Designing a minibinder against a VapC family toxin

The target is a type II toxin-antitoxin system VapC family toxin from Alphaproteobacteria.

Target sequence: MRYLLDTHTLVWWLLDDIRLSHKARAAIADADNEILASAVSAFEVTMKHRLGKWPEAQPICAGFIKLITNERFGLLSIQTLHALQAGRLAGEHKDPFDRLLAAQAIHEDLIIVSTGSVFDTFGVQRLW

Starting binder sequence: NILIEKAIGFLERVAADPSPEGRRGARNAIERIRRRLELYAKDEPEYRARVEALLAEHERRLAQ

The two are predicted to dock like this:
Amino acid sequence: MRYLLDTHTLVWWLLDDIRLSHKARAAIADADNEILASAVSAFEVTMKHRLGKWPEAQPICAGFIKLITNERFGLLSIQTLHALQAGRLAGEHKDPFDRLLAAQAIHEDLIIVSTGSVFDTFGVQRLW
Amino acid sequence: NILIEKAIGFLERVAADPSPEGRRGARNAIERIRRRLELYAKDEPEYRARVEALLAEHERRLAQ
Repeated sequence: MRYLLDTHTLVWWLLDDIRLSHKARAAIADADNEILASAVSAFEVTMKHRLGKWPEAQPICAGFIKLITNERFGLLSIQTLHALQAGRLAGEHKDPFDRLLAAQAIHEDLIIVSTGSVFDTFGVQRLW
Repeated sequence: NILIEKAIGFLERVAADPSPEGRRGARNAIERIRRRLELYAKDEPEYRARVEALLAEHERRLAQ
């Protein structure tokens, strides 16, 4: 299975946080699954940390690419077609990070690992 | 390093679970700790040796 982690799921995995569900943890830990982290999450986590809104993410911000590679996760770039689709998604949900992740999941045929039910409304398959 | 210490904390929690899921979680945690030692503890041989001794203890338990 090919999974895209939302930003909170990625951070909770890297910090071994108890908020990560058992189902999500099992899917991420399974060596047969392909796990992807998005450039969207790199932006979200570094921006929120800089703004003082996510102080516990500091070690992730300090070495994001090396840490993701060390977890053997794939790094997923943002493409223009992801951004176009994100702007076009139906619904009133305004969070640009969620819209970009949903667009990537749709275009790359990925299951999103997220507690956020908003991805269901974008028609993205979700694991939690 | 806090990421290594957090991964050790997770290992200790899952090692208390004797089920196949707990044992698999413990094996995965050990591998992840070793990868983080390579990333963050290259220049700390005494710390690295202490962590490896802890991992070896858990590996012995898993081999039973």

All structures and outcomes here are computed predictions, and none has been tested by experiment.

What happens when the starting binder takes Leu3 to Tyr in helix 1 and Leu39 to Arg in helix 2? Predicted binding is weaker, so the start remains the working design. Both leucines rest on target Leu67, with Leu3 also reaching target Pro59 and Leu39 reaching target Lys66 and Asn70. The variant cannot be placed reliably, but a bulkier ring or a charge may suit this largely nonpolar patch poorly.

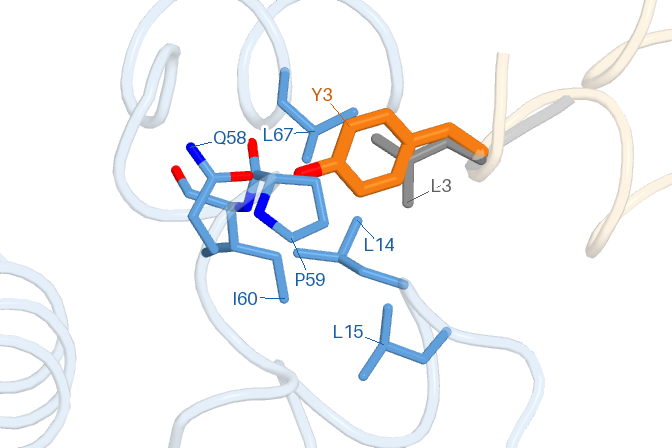
Leu3 to Tyr, overlaid on the earlier pose near target Pro59 and Leu67, with the old side chain gray, the new one orange and target residues blue. Throughout, dashed lines are the polar contacts of just the one model drawn; the text counts only contacts that most of the models share.

How does Lys6 to Ile in helix 1 fare? Predicted affinity falls. Lys6 lies against target Leu15, and with isoleucine the binder's position becomes uncertain. A nonpolar neighbor might seem to invite isoleucine, but a long, flexible chain perhaps fits better than a short, branched one.

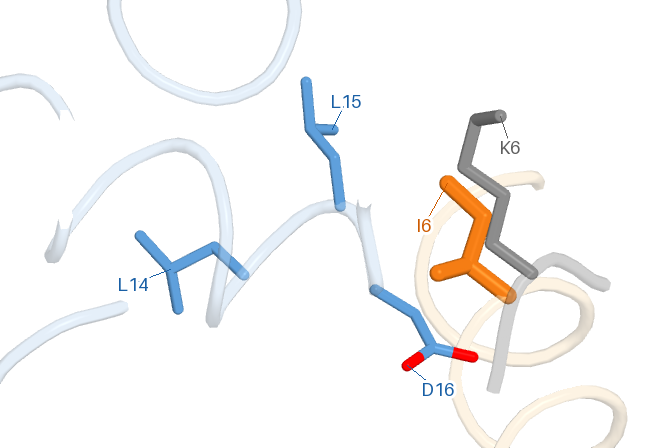
Lys6 to Ile, beside target Leu14, Leu15 and Asp16.

What does Pro18 to Asp, in a binder loop, do? The substitution is predicted to be neutral and is not kept. Neither residue has a lasting contact with the target, which probably explains the indifference.

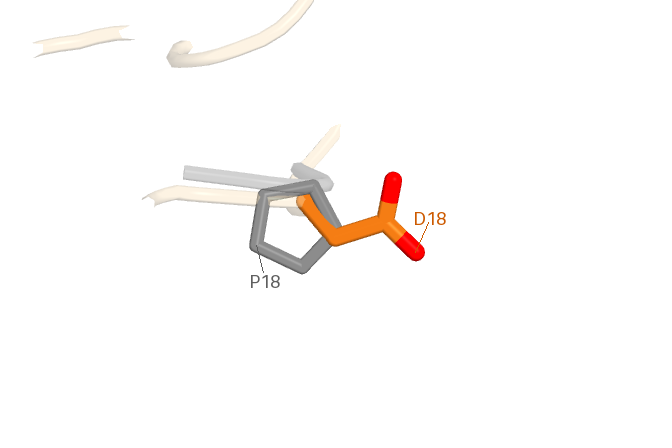
Pro18 to Asp, with no target residue near enough to draw.

What follows from Phe10 to His in helix 1, together with Lys42 to Glu in a loop? Predicted binding is much stronger, and this becomes the working design. His10 sits against target Asp16 and Arg25 just as Phe10 does, while position 42 makes no steady contact with either side chain. A smaller, polar ring plausibly suits those charged neighbors better, but Glu42 also shifts the binder's charge, and neither substitution can be credited alone.

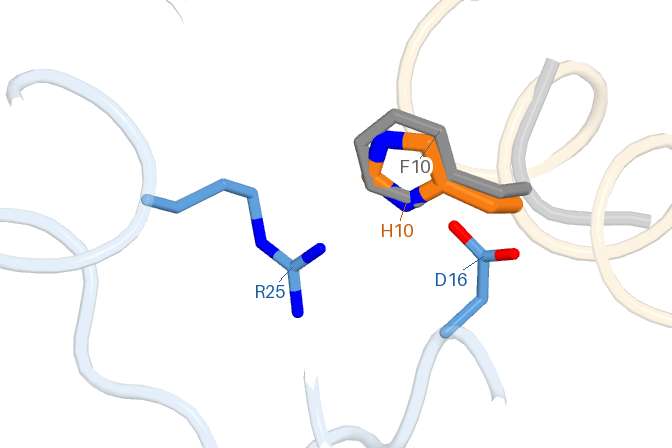
Phe10 to His, next to target Asp16 and Arg25.

How does the complex respond to Arg32 to Val and Arg36 to Val, both in helix 2? The pair is predicted to destabilize it greatly. In the working design, both arginines form salt bridges with target Asp16 and Glu71. They also hydrogen bond to the target backbone, Arg32 at Trp13 and Arg36 at Leu14. Short, nonpolar valine side chains can do neither job, a likely reason that no dependable binding arrangement emerges.

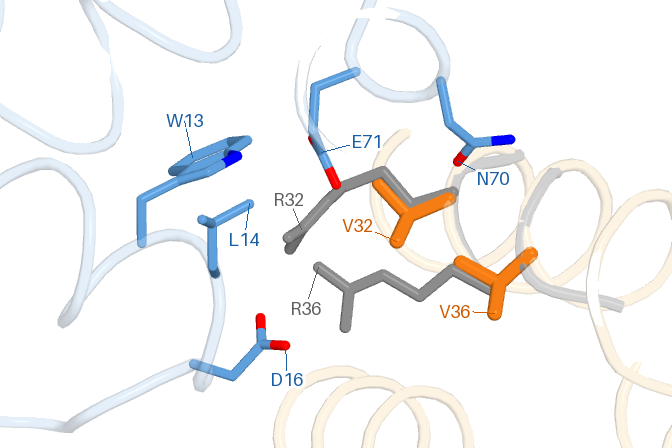
Arg32 to Val and Arg36 to Val, overlaid on the earlier pose near target Trp13, Leu14, Asp16 and Glu71.

What about His10 to Asp in helix 1 with Leu37 to Met in helix 2? Predicted affinity is lower. Position 37 has no steady target contact before or after, whereas Asp10 trades the histidine's packing for a negative charge close to target Asp16. That target residue loses its salt bridges to binder Arg32 and Arg36 and pairs with binder Arg13, which also comes near the like charge of target Arg25. Repulsion from Asp10 may contribute to this rearrangement.

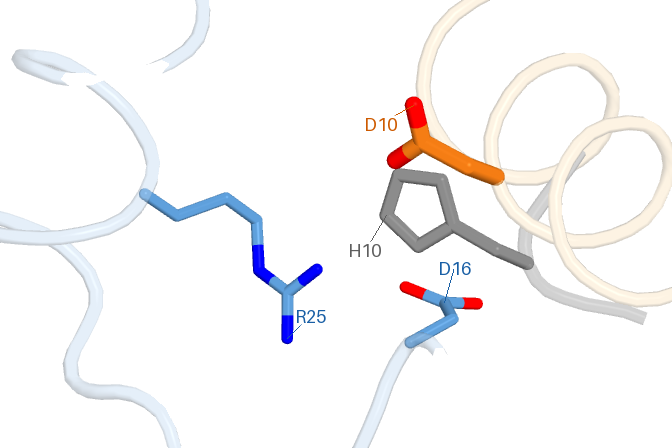
His10 to Asp, with target Asp16 and Arg25.

Where do Arg32 to Asn and Arg35 to Glu in helix 2 lead? Predicted affinity falls sharply, and the binder has no well-defined placement. Arg35 normally lies against target Asn70 and hydrogen bonds to its backbone, close to the positive target Arg72. Glutamate could in principle relieve that repulsion, but it is shorter, and neutral Asn32 cannot replace the salt bridges of Arg32. Either change could be responsible.

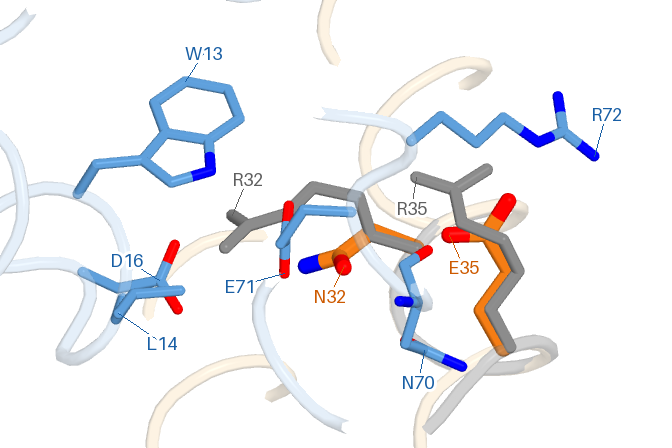
Arg32 to Asn and Arg35 to Glu, overlaid on the earlier pose near target Asp16, Asn70, Glu71 and Arg72.

What is the effect of Lys6 to Phe in helix 1? It is predicted to be strongly deleterious. No trustworthy model shows what replaces the lysine's contact with target Leu15. As with isoleucine, the result suggests that this position needs flexibility or positive charge more than extra hydrophobic surface.

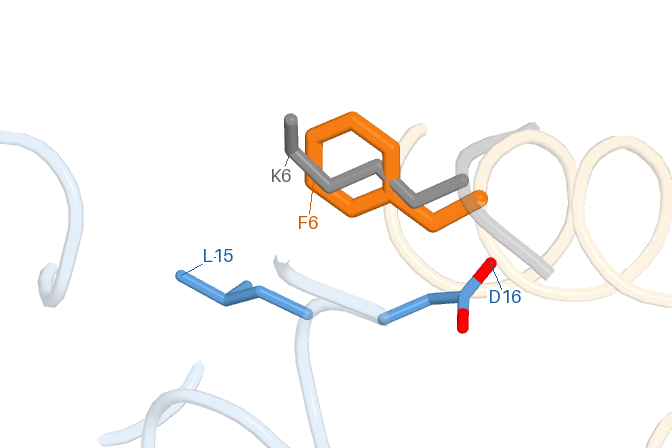
Lys6 to Phe, beside target Leu15 and Asp16.

How does a design with His10 to Gln compare? Its predicted binding is weaker. Gln10 still touches target Asp16 and adds a hydrogen bond to the backbone of target Trp13, but no longer rests on target Arg25. Binder Arg32 loses its own bond to that backbone, and target Asp16 again leaves binder Arg32 and Arg36 for Arg13. Since neutral glutamine shares these losses with aspartate, histidine's shape may matter beyond simply avoiding a negative charge.

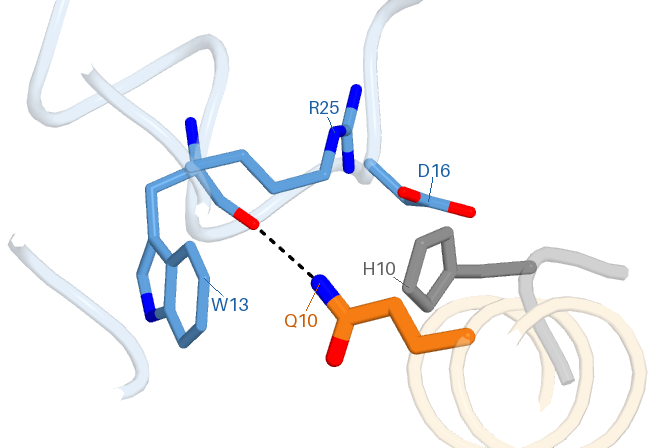
His10 to Gln, among target Trp13, Asp16 and Arg25.

What comes of Leu3 to Gln in helix 1 with Tyr40 to Leu in helix 2? Predicted affinity is far lower. Both original residues cover target Leu67, and Leu3 also meets target Pro59. The new contacts are uncertain, but making one side chain polar and the other smaller probably leaves this patch poorly covered.

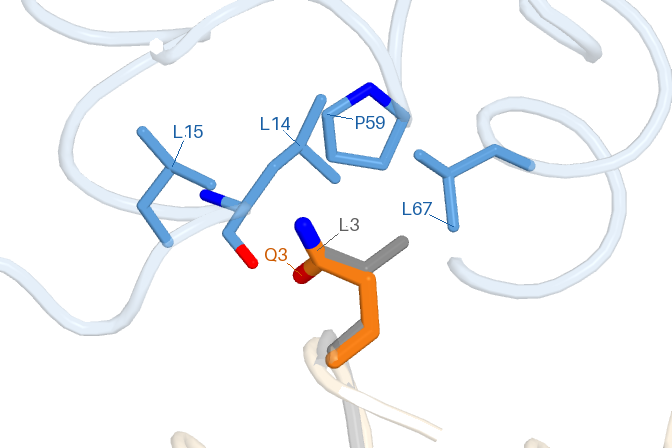
Leu3 to Gln, overlaid on the earlier pose near target Pro59 and Leu67.

What does Ala7 to Ile in helix 1 change? It is predicted to destabilize the complex. Ala7 only grazes target Asp16, and isoleucine finds no lasting contact. Target Asp16 gains a hydrogen bond from binder His10 and a salt bridge with binder Arg13, but loses its bridges to Arg32 and Arg36. The added bulk seems to act indirectly, favoring a less useful set of partners.

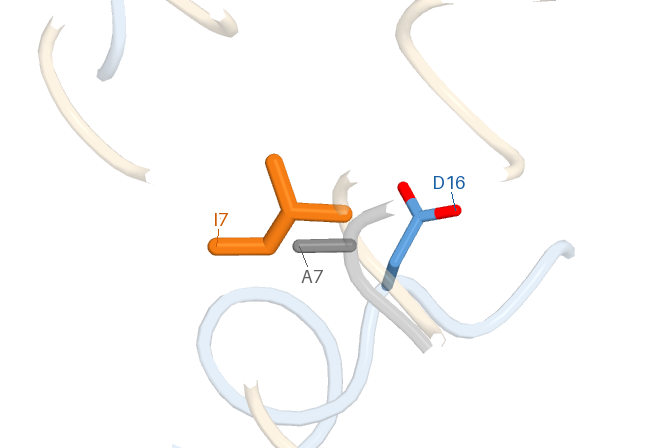
Ala7 to Ile, near target Asp16.

How do Arg35 to Gln and Leu39 to Asp in helix 2 perform? Predicted binding is much weaker, with no reliable docking position. Both original residues lean on target Asn70, and Leu39 also covers target Lys66 and Leu67. Putting a carboxylate against a leucine is probably costly, though the loss of Arg35 may share the blame.

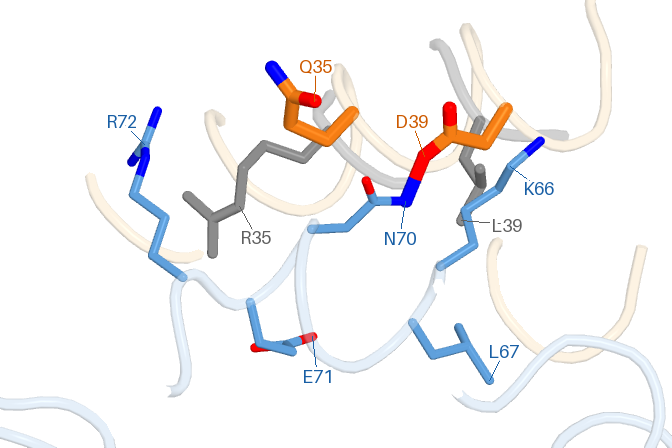
Arg35 to Gln and Leu39 to Asp, with target Lys66, Leu67, Asn70 and Arg72.

What happens with Lys6 to Arg? Predicted affinity is essentially unchanged, and the working design keeps lysine. Arginine preserves the contact with target Leu15 and adds a hydrogen bond to its backbone, without evident gain. Its tolerance, unlike isoleucine or phenylalanine, supports a preference for a long, positive side chain.

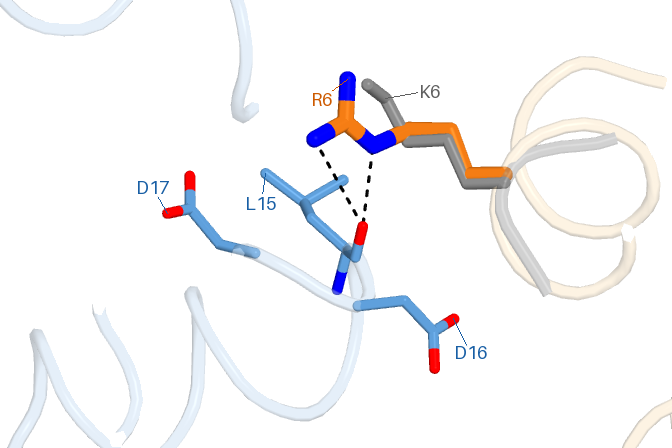
Lys6 to Arg, beside target Leu15, Asp16 and Asp17.

What results from Leu39 to Phe and Tyr40 to Ile in helix 2? Together they are predicted to be highly deleterious. The original pair lies against target Leu67, while the variant's binding geometry is unresolved. Both replacements are hydrophobic, so the patch appears to need particular shapes as well as nonpolar character.

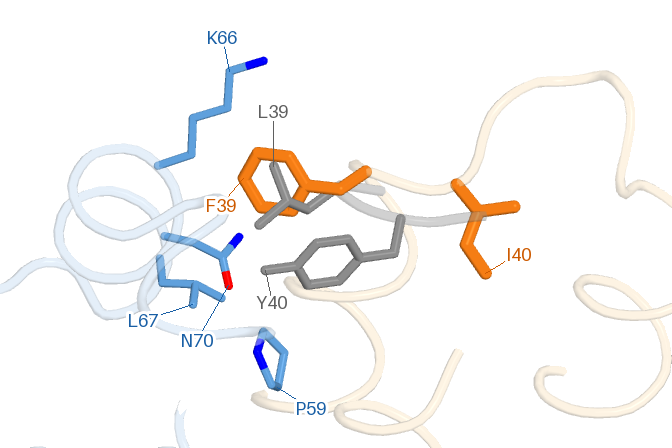
Leu39 to Phe and Tyr40 to Ile, with target Pro59, Lys66, Leu67 and Asn70.

How does Arg32 to Lys in helix 2 turn out? Predicted affinity rises, and the substitution joins the working design. Lys32 keeps the packing and backbone hydrogen bond at target Trp13 and the salt bridge to target Asp16, but gives up target Glu71. Binder Arg35 now bridges to Glu71, and binder Asn28 settles against target Ala29. The slimmer lysine may let the positive side chains share the two acids more favorably.

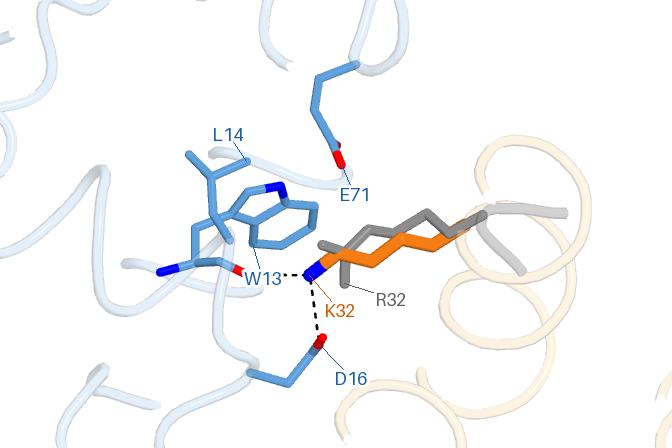
Arg32 to Lys, among target Trp13, Leu14, Asp16 and Glu71.

What does Leu39 to Trp in helix 2 bring? Predicted binding is weaker. Trp39 still meets target Lys66 and Asn70, and adds a contact with target Thr69 and a hydrogen bond from its own backbone to Lys66. However, it no longer touches target Leu67, suggesting that this nonpolar contact is worth more than the additions.

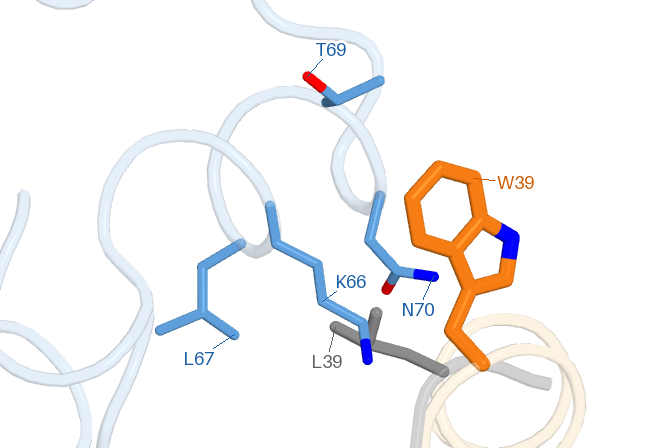
Leu39 to Trp, with target Lys66, Leu67, Thr69 and Asn70.

How do Arg36 to Leu and Tyr40 to Leu in helix 2 affect the design? Predicted affinity falls steeply, and the binder cannot be positioned with confidence. A leucine side chain cannot reproduce the bonds from Arg36 to target Asp16, Glu71 and the Leu14 backbone, and may cover target Leu67 less well than Tyr40 does. The two effects cannot be separated here.

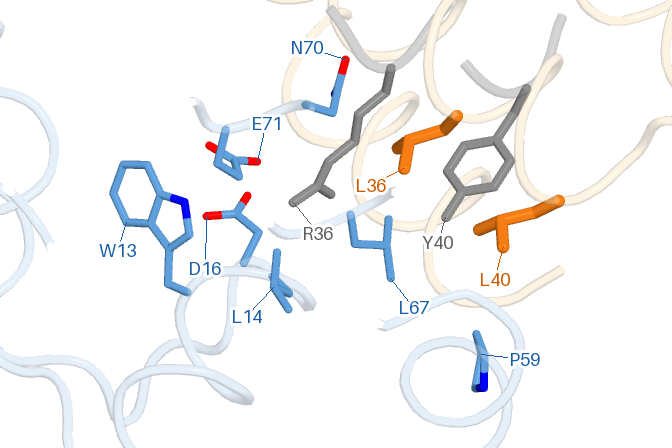
Arg36 to Leu and Tyr40 to Leu, overlaid on the earlier pose near target Leu14, Asp16, Leu67 and Glu71.

The best design overall carries Phe10 to His, Arg32 to Lys and Lys42 to Glu. Its interface is modelled with confidence, and its predicted binding is much stronger than that of the start.

Final binder sequence: NILIEKAIGHLERVAADPSPEGRRGARNAIEKIRRRLELYAEDEPEYRARVEALLAEHERRLAQ

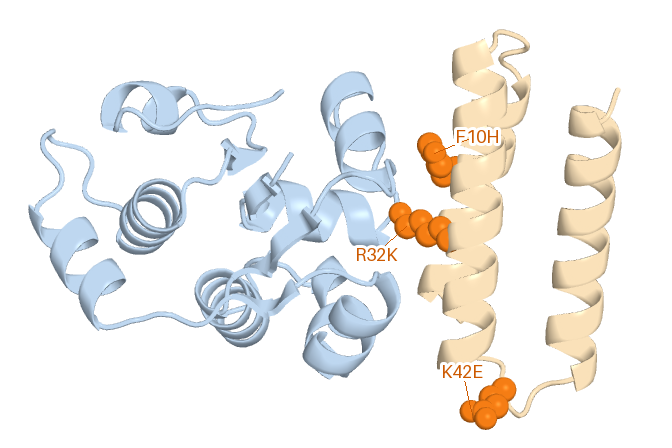
The whole final complex, with the target pale blue, the binder pale orange and side chains that differ from the start as orange spheres.

Against this target, the predictions favor positive side chains on helix 2 facing target Asp16 and Glu71. Binder Lys32, Arg35 and Arg36 supply the salt bridges and also bond to the target backbone, with lysine preferred over arginine at 32. On helix 1, they favor histidine at 10 against target Asp16 and Arg25, though its advantage over phenylalanine is seen only alongside Glu42. They also favor a small alanine at 7, and lysine or arginine at 6 along target Leu15. Binder Ile2, Leu3, Leu39 and Tyr40 cover the nonpolar patch at target Pro59 and Leu67, although most evidence for their side chains comes from paired substitutions and Ile2 is untested.

The predictions argue against removing the positive charges on helix 2, placing hydrophobic residues at 6, or bringing polar or differently shaped side chains to the Leu67 patch. They also disfavor changes that turn target Asp16 away from binder positions 32 and 36, even when a new hydrogen bond or salt bridge appears in exchange.